The target was a PemK-like protein from Oscillospiraceae. Its binding site combined the face of a C-terminal helix with neighbouring strands and loops, forming a hydrophobic patch edged by charged residues.

Target sequence: MKIWEIWFAKFPFEEDPSIEKERPVIILNVDPLEVLSVKVTSHKIRNEDEYDIAIEHWQEAGLRKPSVARISKAMFLDNNKFEYKIGTLHDDDKVSIFTKYKEYIERNN

The starting binder was a nanobody: QVQLQESGGGLVQAGGSLRLSCAASERITSFISVGWFRQAPGREREFLAQIYWILGRTYYAESVKDRTTISRDNAKNTVYLEMNNLNADDTGIYFCAAAVPSSSSPDGRFAYWGQGTQVTVSS

The two are predicted to dock like this:
């Protein structure tokens, strides 16, 4: 498991965090204890979520549908939540996603 | 290009406390996290503590968690390590390190390291 890979992982529901759903996540950092992960969704970009960003090269990254990185739903996941690798982000998407992540951090910290 | 500089080391009496500073050449919020490590003579580098900006998450090595605090001051562009109740086993060189998503780090952990600051605990 490496930074910028996309993995299928158990991720808590927004409505009820005690319930988990398998979905794609982007790996932002790998620690011995936990993995910083960003939620991926196939929903279209919502005008109300300023920290959603389209994955431009979703097909090359191994995703089946046009997909969005939802930066506001980044979280730490245990290593045991990760099931299998889907692919790796294209370099242009790495840049755009990390830029949006930094914007989110500066506004919310 | 990113530079980290530790300070606050020196000679400390057993039972005393230390406060180390890690100053960065760019905004600390541009990193994913900052960590503190130490290396005693003849031993491998040891993780002590880490602070993430997202969700305010902090981590501590089990061996030091009861007496150690990592914190930050965004305005001073600085991360701190405080440690109490020092003993001789705490002697070593203390390093801060910054994590960014980079291919220069073998496992994507810490890409930038400071020069280190010596801490010596006397009885």
């Amino acid at each position: 498991m490496k930074i910028w890979e996309i993995w299928f992982a158990k991720f808590p529901f927004e409505e009820d965090p005690s319930i988990e759903k398998e979905r794609p996540v982007i790996i932002l950092n790998v620690d011995p204890l936990e993995v910083l992960s960003v939620k991926v969704t196939s929903h279209k970009i919502r005008n109300e979520d300023e920290y959603d960003i389209a994955i431009e090269h979703w097909q090359e990254a191994g995703l089946r549908k046009p997909s969005v990185a939802r930066i506001s739903k980044a979280m730490f996941l245990d290593n045991n939540k990760f099931e299998y690798k889907i692919g790796t982000l294209h370099d242009d998407d790495k840049v755009s996603i990390f830029t949006k992540y930094k914007e989110y951090i500066e506004r919310n910290n | 290009q990113v530079q980290l500089q530790e300070s606050g080391g020196g000679l400390v009496q057993a039972g005393g406390s230390l406060r180390l500073s890690c100053a960065a050449s760019e905004r600390i919020t541009s990193f994913i996290s900052v960590g503190w490590f130490r290396q005693a003579p003849g031993r491998e580098r040891e993780f002590l503590a880490q602070i993430y900006w997202i969700l305010g998450r902090t981590y501590y090595a089990e061996s030091v968690k009861d007496r150690t605090t990592i914190s930050r001051d965004n305005a001073k562009n600085t991360v701190y390590l405080e440690m109490n109740n020092l003993n001789a086993d705490d002697t070593g060189i203390y390093f801060c390190a910054a994590a960014v998503p980079s291919s220069s780090s073998p496992d994507g952990r810490f890409a930038y390291w400071g020069q280190g600051t010596q801490v010596t605990v006397s009885s």

All structures and outcomes were computed rather than measured. Each trial made substitutions in the best design so far, called the reference, and was compared with it.

## Trial 1

L55W+Y59A+V100Y changed two binding loops. In CDR2, L55 lay against target M75 and F76, and Y59 hydrogen-bonded to target E34; V100 in CDR3 had no stable contact. Predicted binding was weaker than for the reference. W55 added target A74 and Y100 reached target F98, but A59 lost target E34 and binder W53 left target I105. These losses may have outweighed the gains.

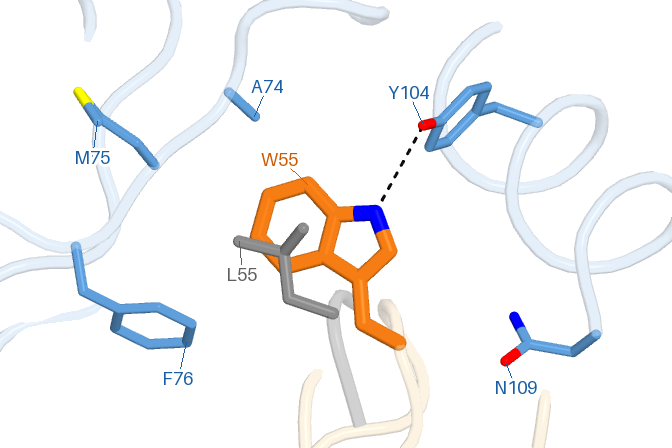
L55W is shown with target A74, M75 and F76 (old side chain gray, new orange, target residues blue). Throughout, dashed lines are the polar contacts of just the one model drawn; the discussion ignores those that don't recur across predictions.

## Trial 2

I54F+V100W enlarged V100 and CDR2's I54, which nestled among target L36, F76, Y101, Y104 and I105. Introducing the pair gave far looser modelled binding, with no reliable pose. A rigid ring may have crowded that hydrophobic pocket, although W100 could also have been responsible.

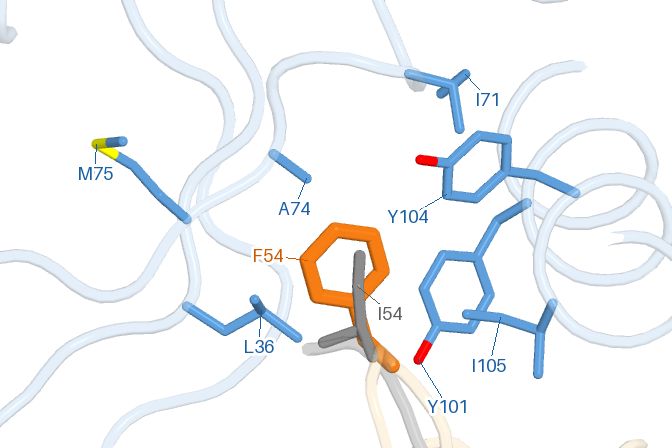
I54F is shown with target L36, Y101, Y104 and I105.

## Trial 3

I54Y+R109L replaced the same pocket residue and CDR3's R109, which grazed target residues 29 to 32. This form was predicted to grip far less tightly and could not be placed confidently. Tyrosine's bulk perhaps suited the pocket poorly, but its effect was not isolated.

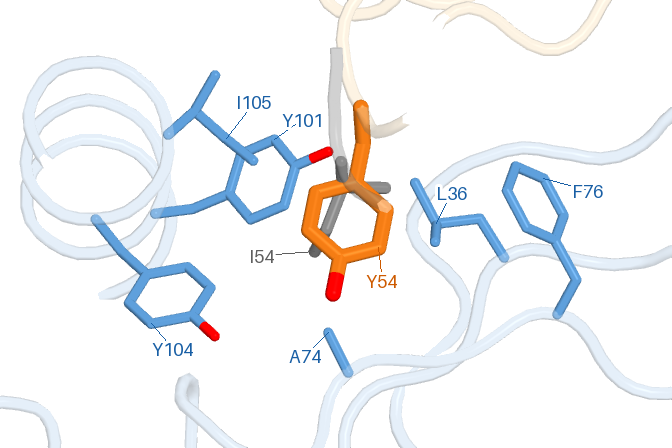
I54Y is shown with target L36, F76 and Y101.

## Trial 4

T29V+L55D+Y59S altered CDR1's T29, which rested on target I105, along with L55 and Y59, the partners of target M75, F76 and E34. Computed affinity was far below the reference's, and no dependable pose emerged. Aspartate plausibly disfavoured the nonpolar surface, while serine was probably too short to reach target E34.

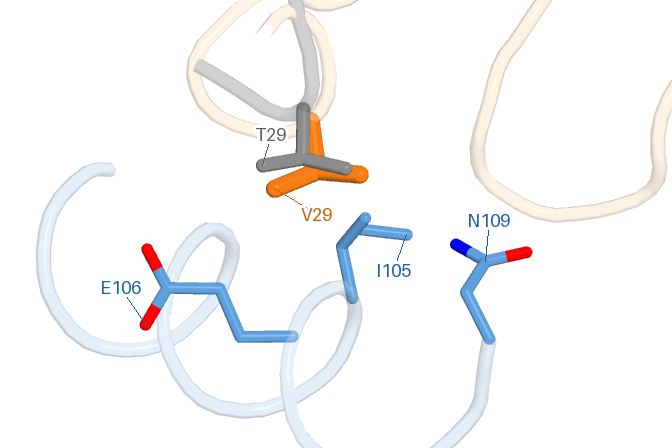
T29V is shown with target I105, E106 and N109.

## Trial 5

I32V+I54N+R57F changed I54 in the pocket, CDR1's I32 against target N29 and F98, and CDR2's R57, which salt-bridged target E34 and touched F76. Modelled binding seemed far weaker, leaving the pose uncertain. Burying a polar amide and removing a salt bridge were both likely costs.

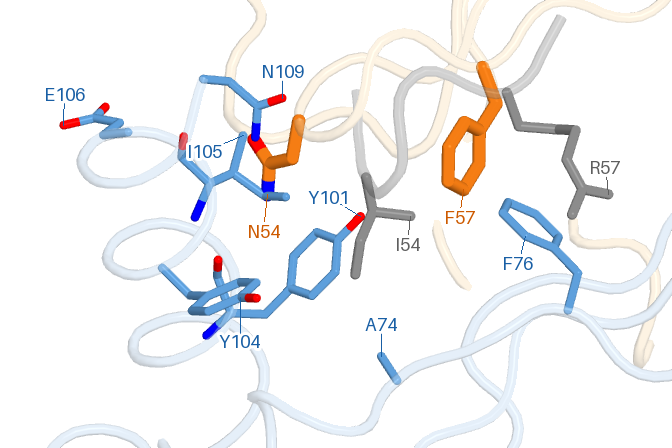
R57F and I54N are overlaid on the reference pose with target F76, Y101 and I105.

## Trial 6

I32F+T58I+A111K replaced I32, beside target N29 and F98, and two residues without lasting contacts, T58 in CDR2 and A111 in CDR3. Together they loosened predicted binding. F32 kept target F98 and exchanged N29 for I3, L28 and Y101, while binder P106 met target K2. This broader packing did not explain the decline.

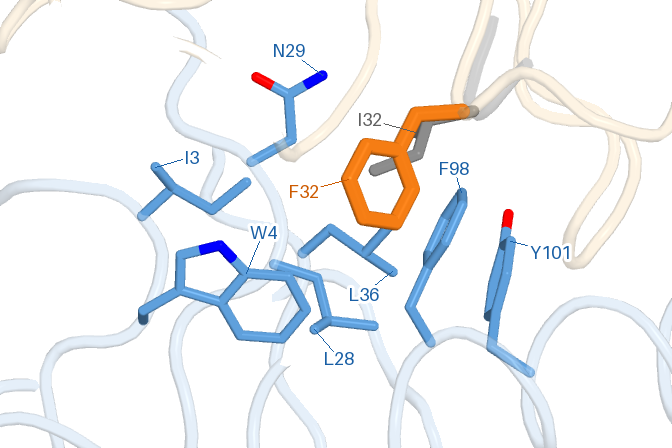
I32F is shown with target I3, L28, F98 and Y101.

## Trial 7

Y52S+I54P+D107Q removed CDR2's Y52, which hydrogen-bonded to target N29 and D31 and leaned on L36 and F76. It also replaced I54 in the pocket and CDR3's D107, which brushed target V30. This form gripped far less tightly in the prediction, with no credible pose. Serine probably lacked tyrosine's reach, and proline may have distorted the loop.

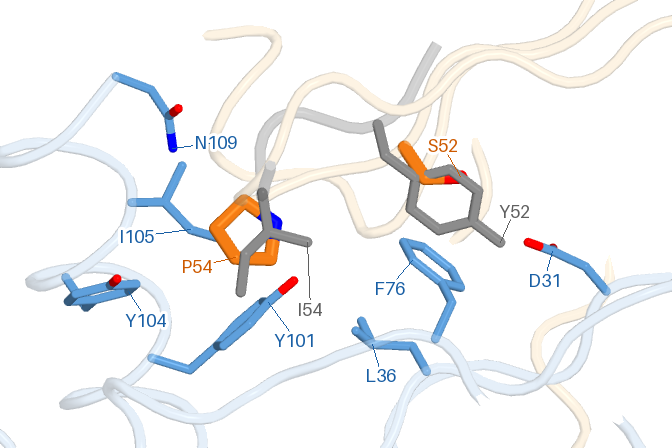
I54P and Y52S are shown with target D31, L36 and F76.

## Trial 8

I54L+R57K+P101L changed the pocket residue, the salt bridge to target E34, and CDR3's P101, which sat against target I3, W4 and F98. Predicted affinity was far lower than the reference's, and the pose was unresolved. The first two substitutions conserved chemistry, so altered shape or lost proline rigidity may have mattered.

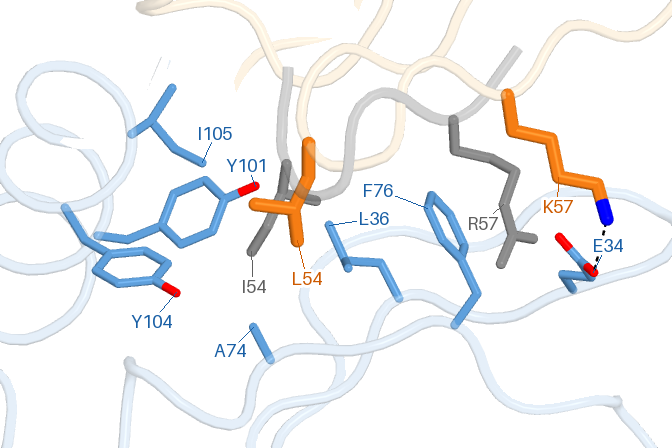
I54L and R57K are shown with target E34, F76 and I105.

## Trial 9

S30A+I54V trimmed the pocket residue and CDR1's S30, which only skimmed target F98 and K102. Computed binding appeared far weaker, without a trustworthy pose. Valine may have underfilled the pocket, or the serine hydroxyl may have supported its own loop.

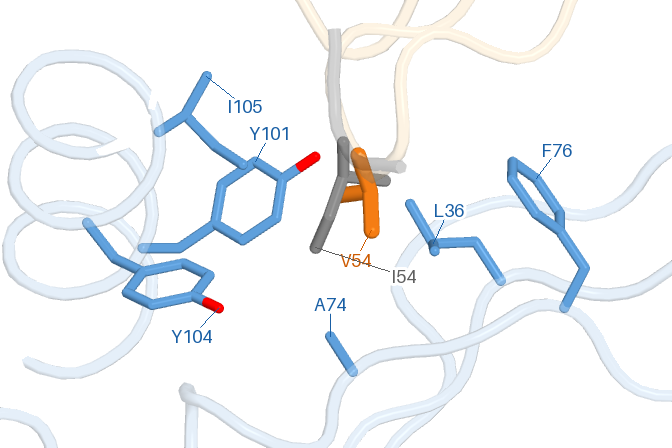
I54V is shown with target L36, F76 and I105.

## Trial 10

S30A+Y59N again changed the lightly engaged S30, now with Y59, the hydrogen-bond partner of target E34. Introducing both gave far looser predicted binding and no convincing placement. Asparagine may have fallen short of the glutamate, although S30A, shared with the previous trial, could have contributed to both results.

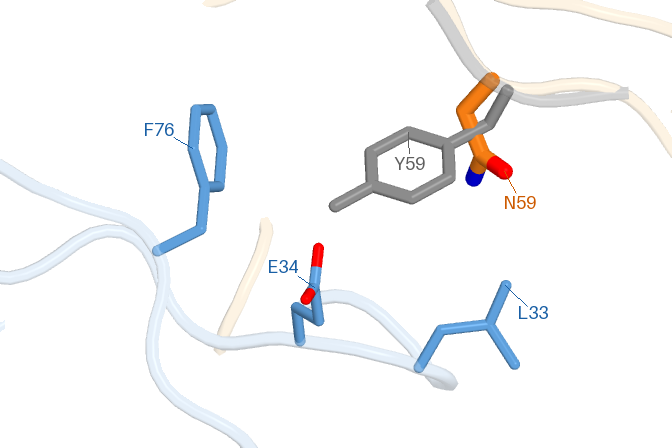
Y59N is overlaid on the reference pose with target L33, E34 and F76.

## Trial 11

W53M+I54L replaced CDR2's W53, which lay on target I105, and its neighbour in the pocket. This form was predicted to grip more tightly and became the reference. M53 only grazed target I105 and N109, L54 touched target A74, F76 and I105, and binder L55 left target F76.

The sparser contacts did not explain the gain, though flexible methionine may have eased the loop's fit. Because I54L also appeared in trial 8, leucine could not be credited alone.

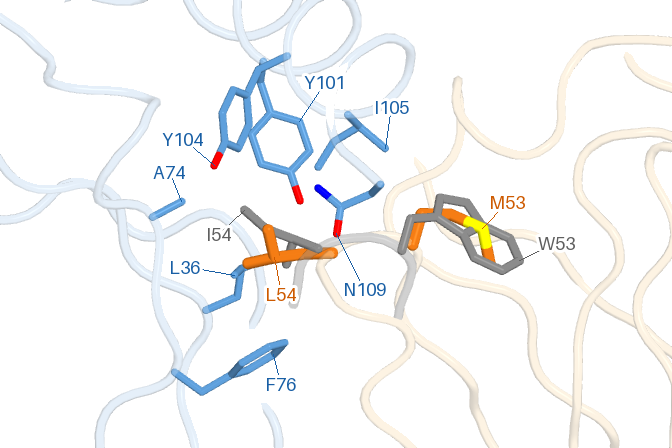
I54L and W53M are shown with target A74, F76, I105 and N109.

## Trial 12

S30Y+L54R enlarged S30, near target F98 and K102, and put a charge in place of L54, against target A74, F76 and I105. Expected affinity was far below the new reference's, with no reliable pose. Arginine probably suited those nonpolar surroundings poorly, and tyrosine may have crowded CDR1.

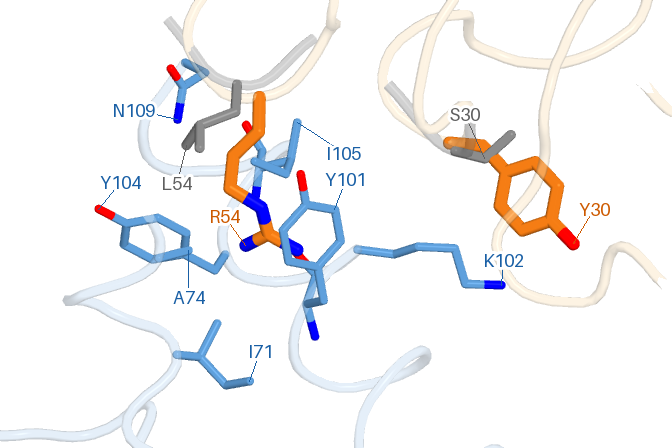
L54R and S30Y are overlaid on the reference pose with target A74, K102 and I105.

## Trial 13

S103P+S105R+P106T changed a stretch of CDR3 where neither serine held a contact and P106 merely brushed target K2. Predicted binding was stronger, and all three substitutions joined the reference.

Hydrogen bonds involving backbone atoms now linked P103 to target K94, and both R105 and S102 to target W4. T106 lay against target K2 and paired its backbone with that of target I3, while binder I32 gained target L36 and Y101. The substitutions probably acted through loop shape, bringing the main chain within bonding distance.

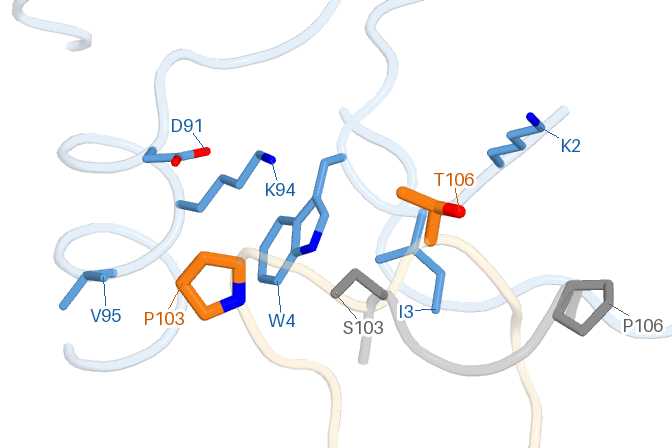
S103P and P106T are shown with target K2, I3, W4 and K94, the old binder overlaid on the new pose.

## Trial 14

T29V+S102T+T106D altered T29, which now touched target I105 and hydrogen-bonded to E106, plus S102 and T106, which held target W4, K2 and I3. Their introduction greatly loosened modelled binding. The backbone bonds survived, but V29 lost the hydrogen bond to target E106 and D106 no longer rested on target K2. Either loss could have mattered, despite a new bond from binder Q50 to target D31.

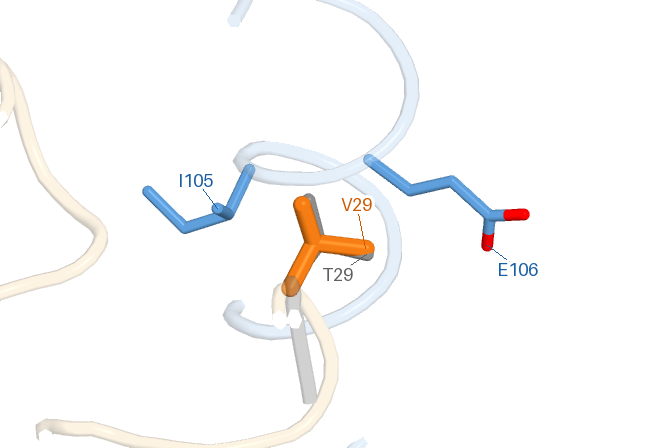
T29V is shown with target I105 and E106.

## Trial 15

T29S+R57K+P101L changed T29 beside target I105 and E106, R57 beside target E34 and F76, and P101 beside target I3, W4 and F98. This form was computed to grip less tightly. K57 preserved the salt bridge, but S29 lost target I105 and the hydrogen bond to E106. L101 traded target I3 for L28 and Y101, while binder I32 lost target L36, F98 and Y101, suggesting that leucine displaced it.

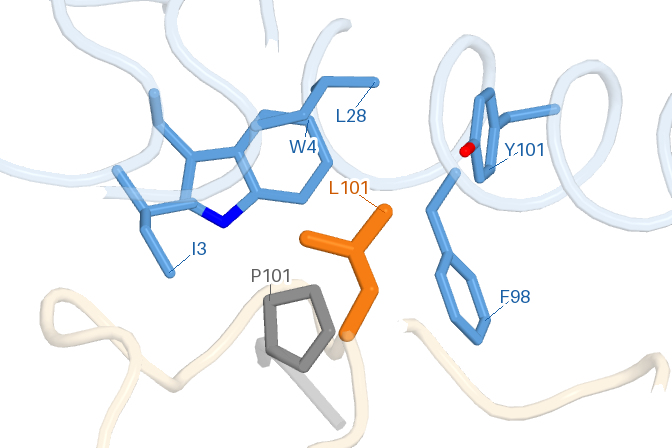
P101L is shown with target W4, L28, F98 and Y101.

## Trial 16

S30E+P101F replaced S30, at the edge of target F98 and K102, and P101, against target I3, W4 and F98. Predicted affinity was far lower than the reference's. E30 salt-bridged target K102 but approached the like-charged target E106. F101 reached target L28 and Y101, and binder I32 shed the same contacts as before. Repulsion and competition for space probably outweighed the additions.

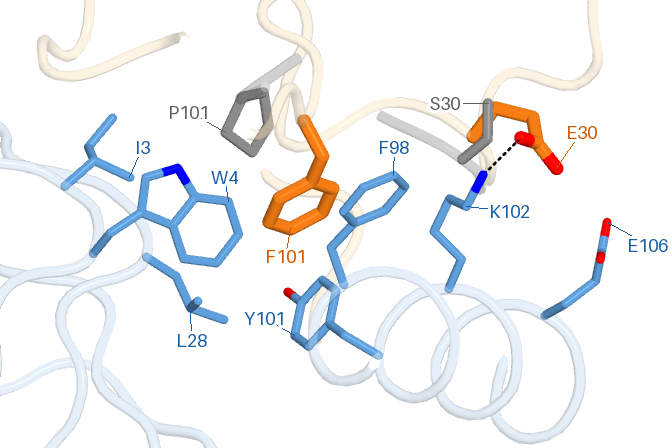
P101F and S30E are shown with target F98, Y101, K102 and E106.

## Trial 17

T29D+Y52F+R105S changed three hydrogen-bonding residues: T29 bonded to target E106, Y52 to target N29 and D31, and R105 to target W4. Modelled binding seemed far weaker, and no pose was dependable. Phenylalanine lacked the bonding hydroxyl, and aspartate may have repelled target E106, but their effects could not be separated.

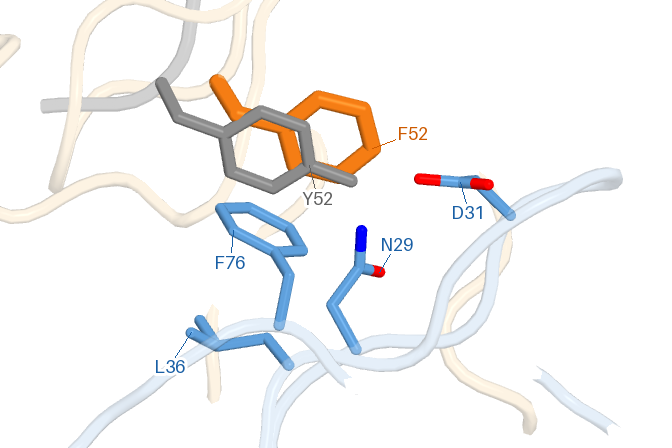
Y52F is shown with target N29, D31, L36 and F76.

## Trial 18

T29N+Y52E+P101W replaced the same T29 and Y52, together with P101 beside target W4 and F98. Introducing them gave far looser predicted binding and an unresolved pose. Glutamate near target D31 was probably repelled, and tryptophan may have crowded binder I32.

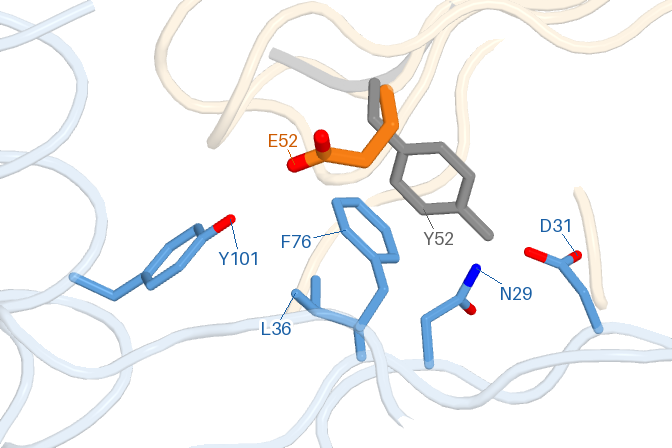
Y52E is overlaid on the reference pose with target N29, D31 and F76.

## The resulting design

The best design came from trial 13 and carried W53M+I54L+S103P+S105R+P106T. It was predicted to bind far better than the start, with moderate confidence in its interface.

Final sequence: QVQLQESGGGLVQAGGSLRLSCAASERITSFISVGWFRQAPGREREFLAQIYMLLGRTYYAESVKDRTTISRDNAKNTVYLEMNNLNADDTGIYFCAAAVPSPSRTDGRFAYWGQGTQVTVSS

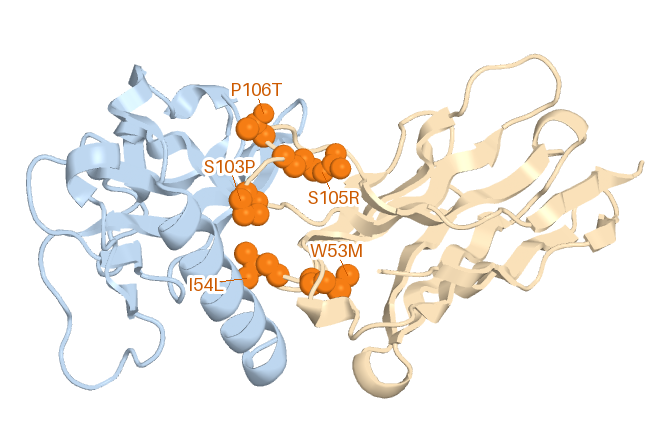
The final complex is shown with the target pale blue, the binder pale orange and the substituted side chains as orange spheres.

The predictions favoured moderately sized nonpolar side chains on the hydrophobic patch: binder I32 and P101 around target F98, and L54, accompanied by M53, against target F76 and I105. Around these, they favoured hydroxyls at binder T29 for target E106 and at Y52 for target N29 and D31, with Y59 retained. Positive binder residues 27 and 57 met target E106 and E34, and the preferred CDR3 made backbone hydrogen bonds with target I3, W4 and K94.

Although no substitution was tested alone, the predictions disfavoured variants with aromatic, polar or smaller residues at binder position 54, extra bulk at 32 or 101, replacements for S30, shorter side chains at 59, or acids near the target's carboxylates. Added contacts tended not to help when they displaced existing ones.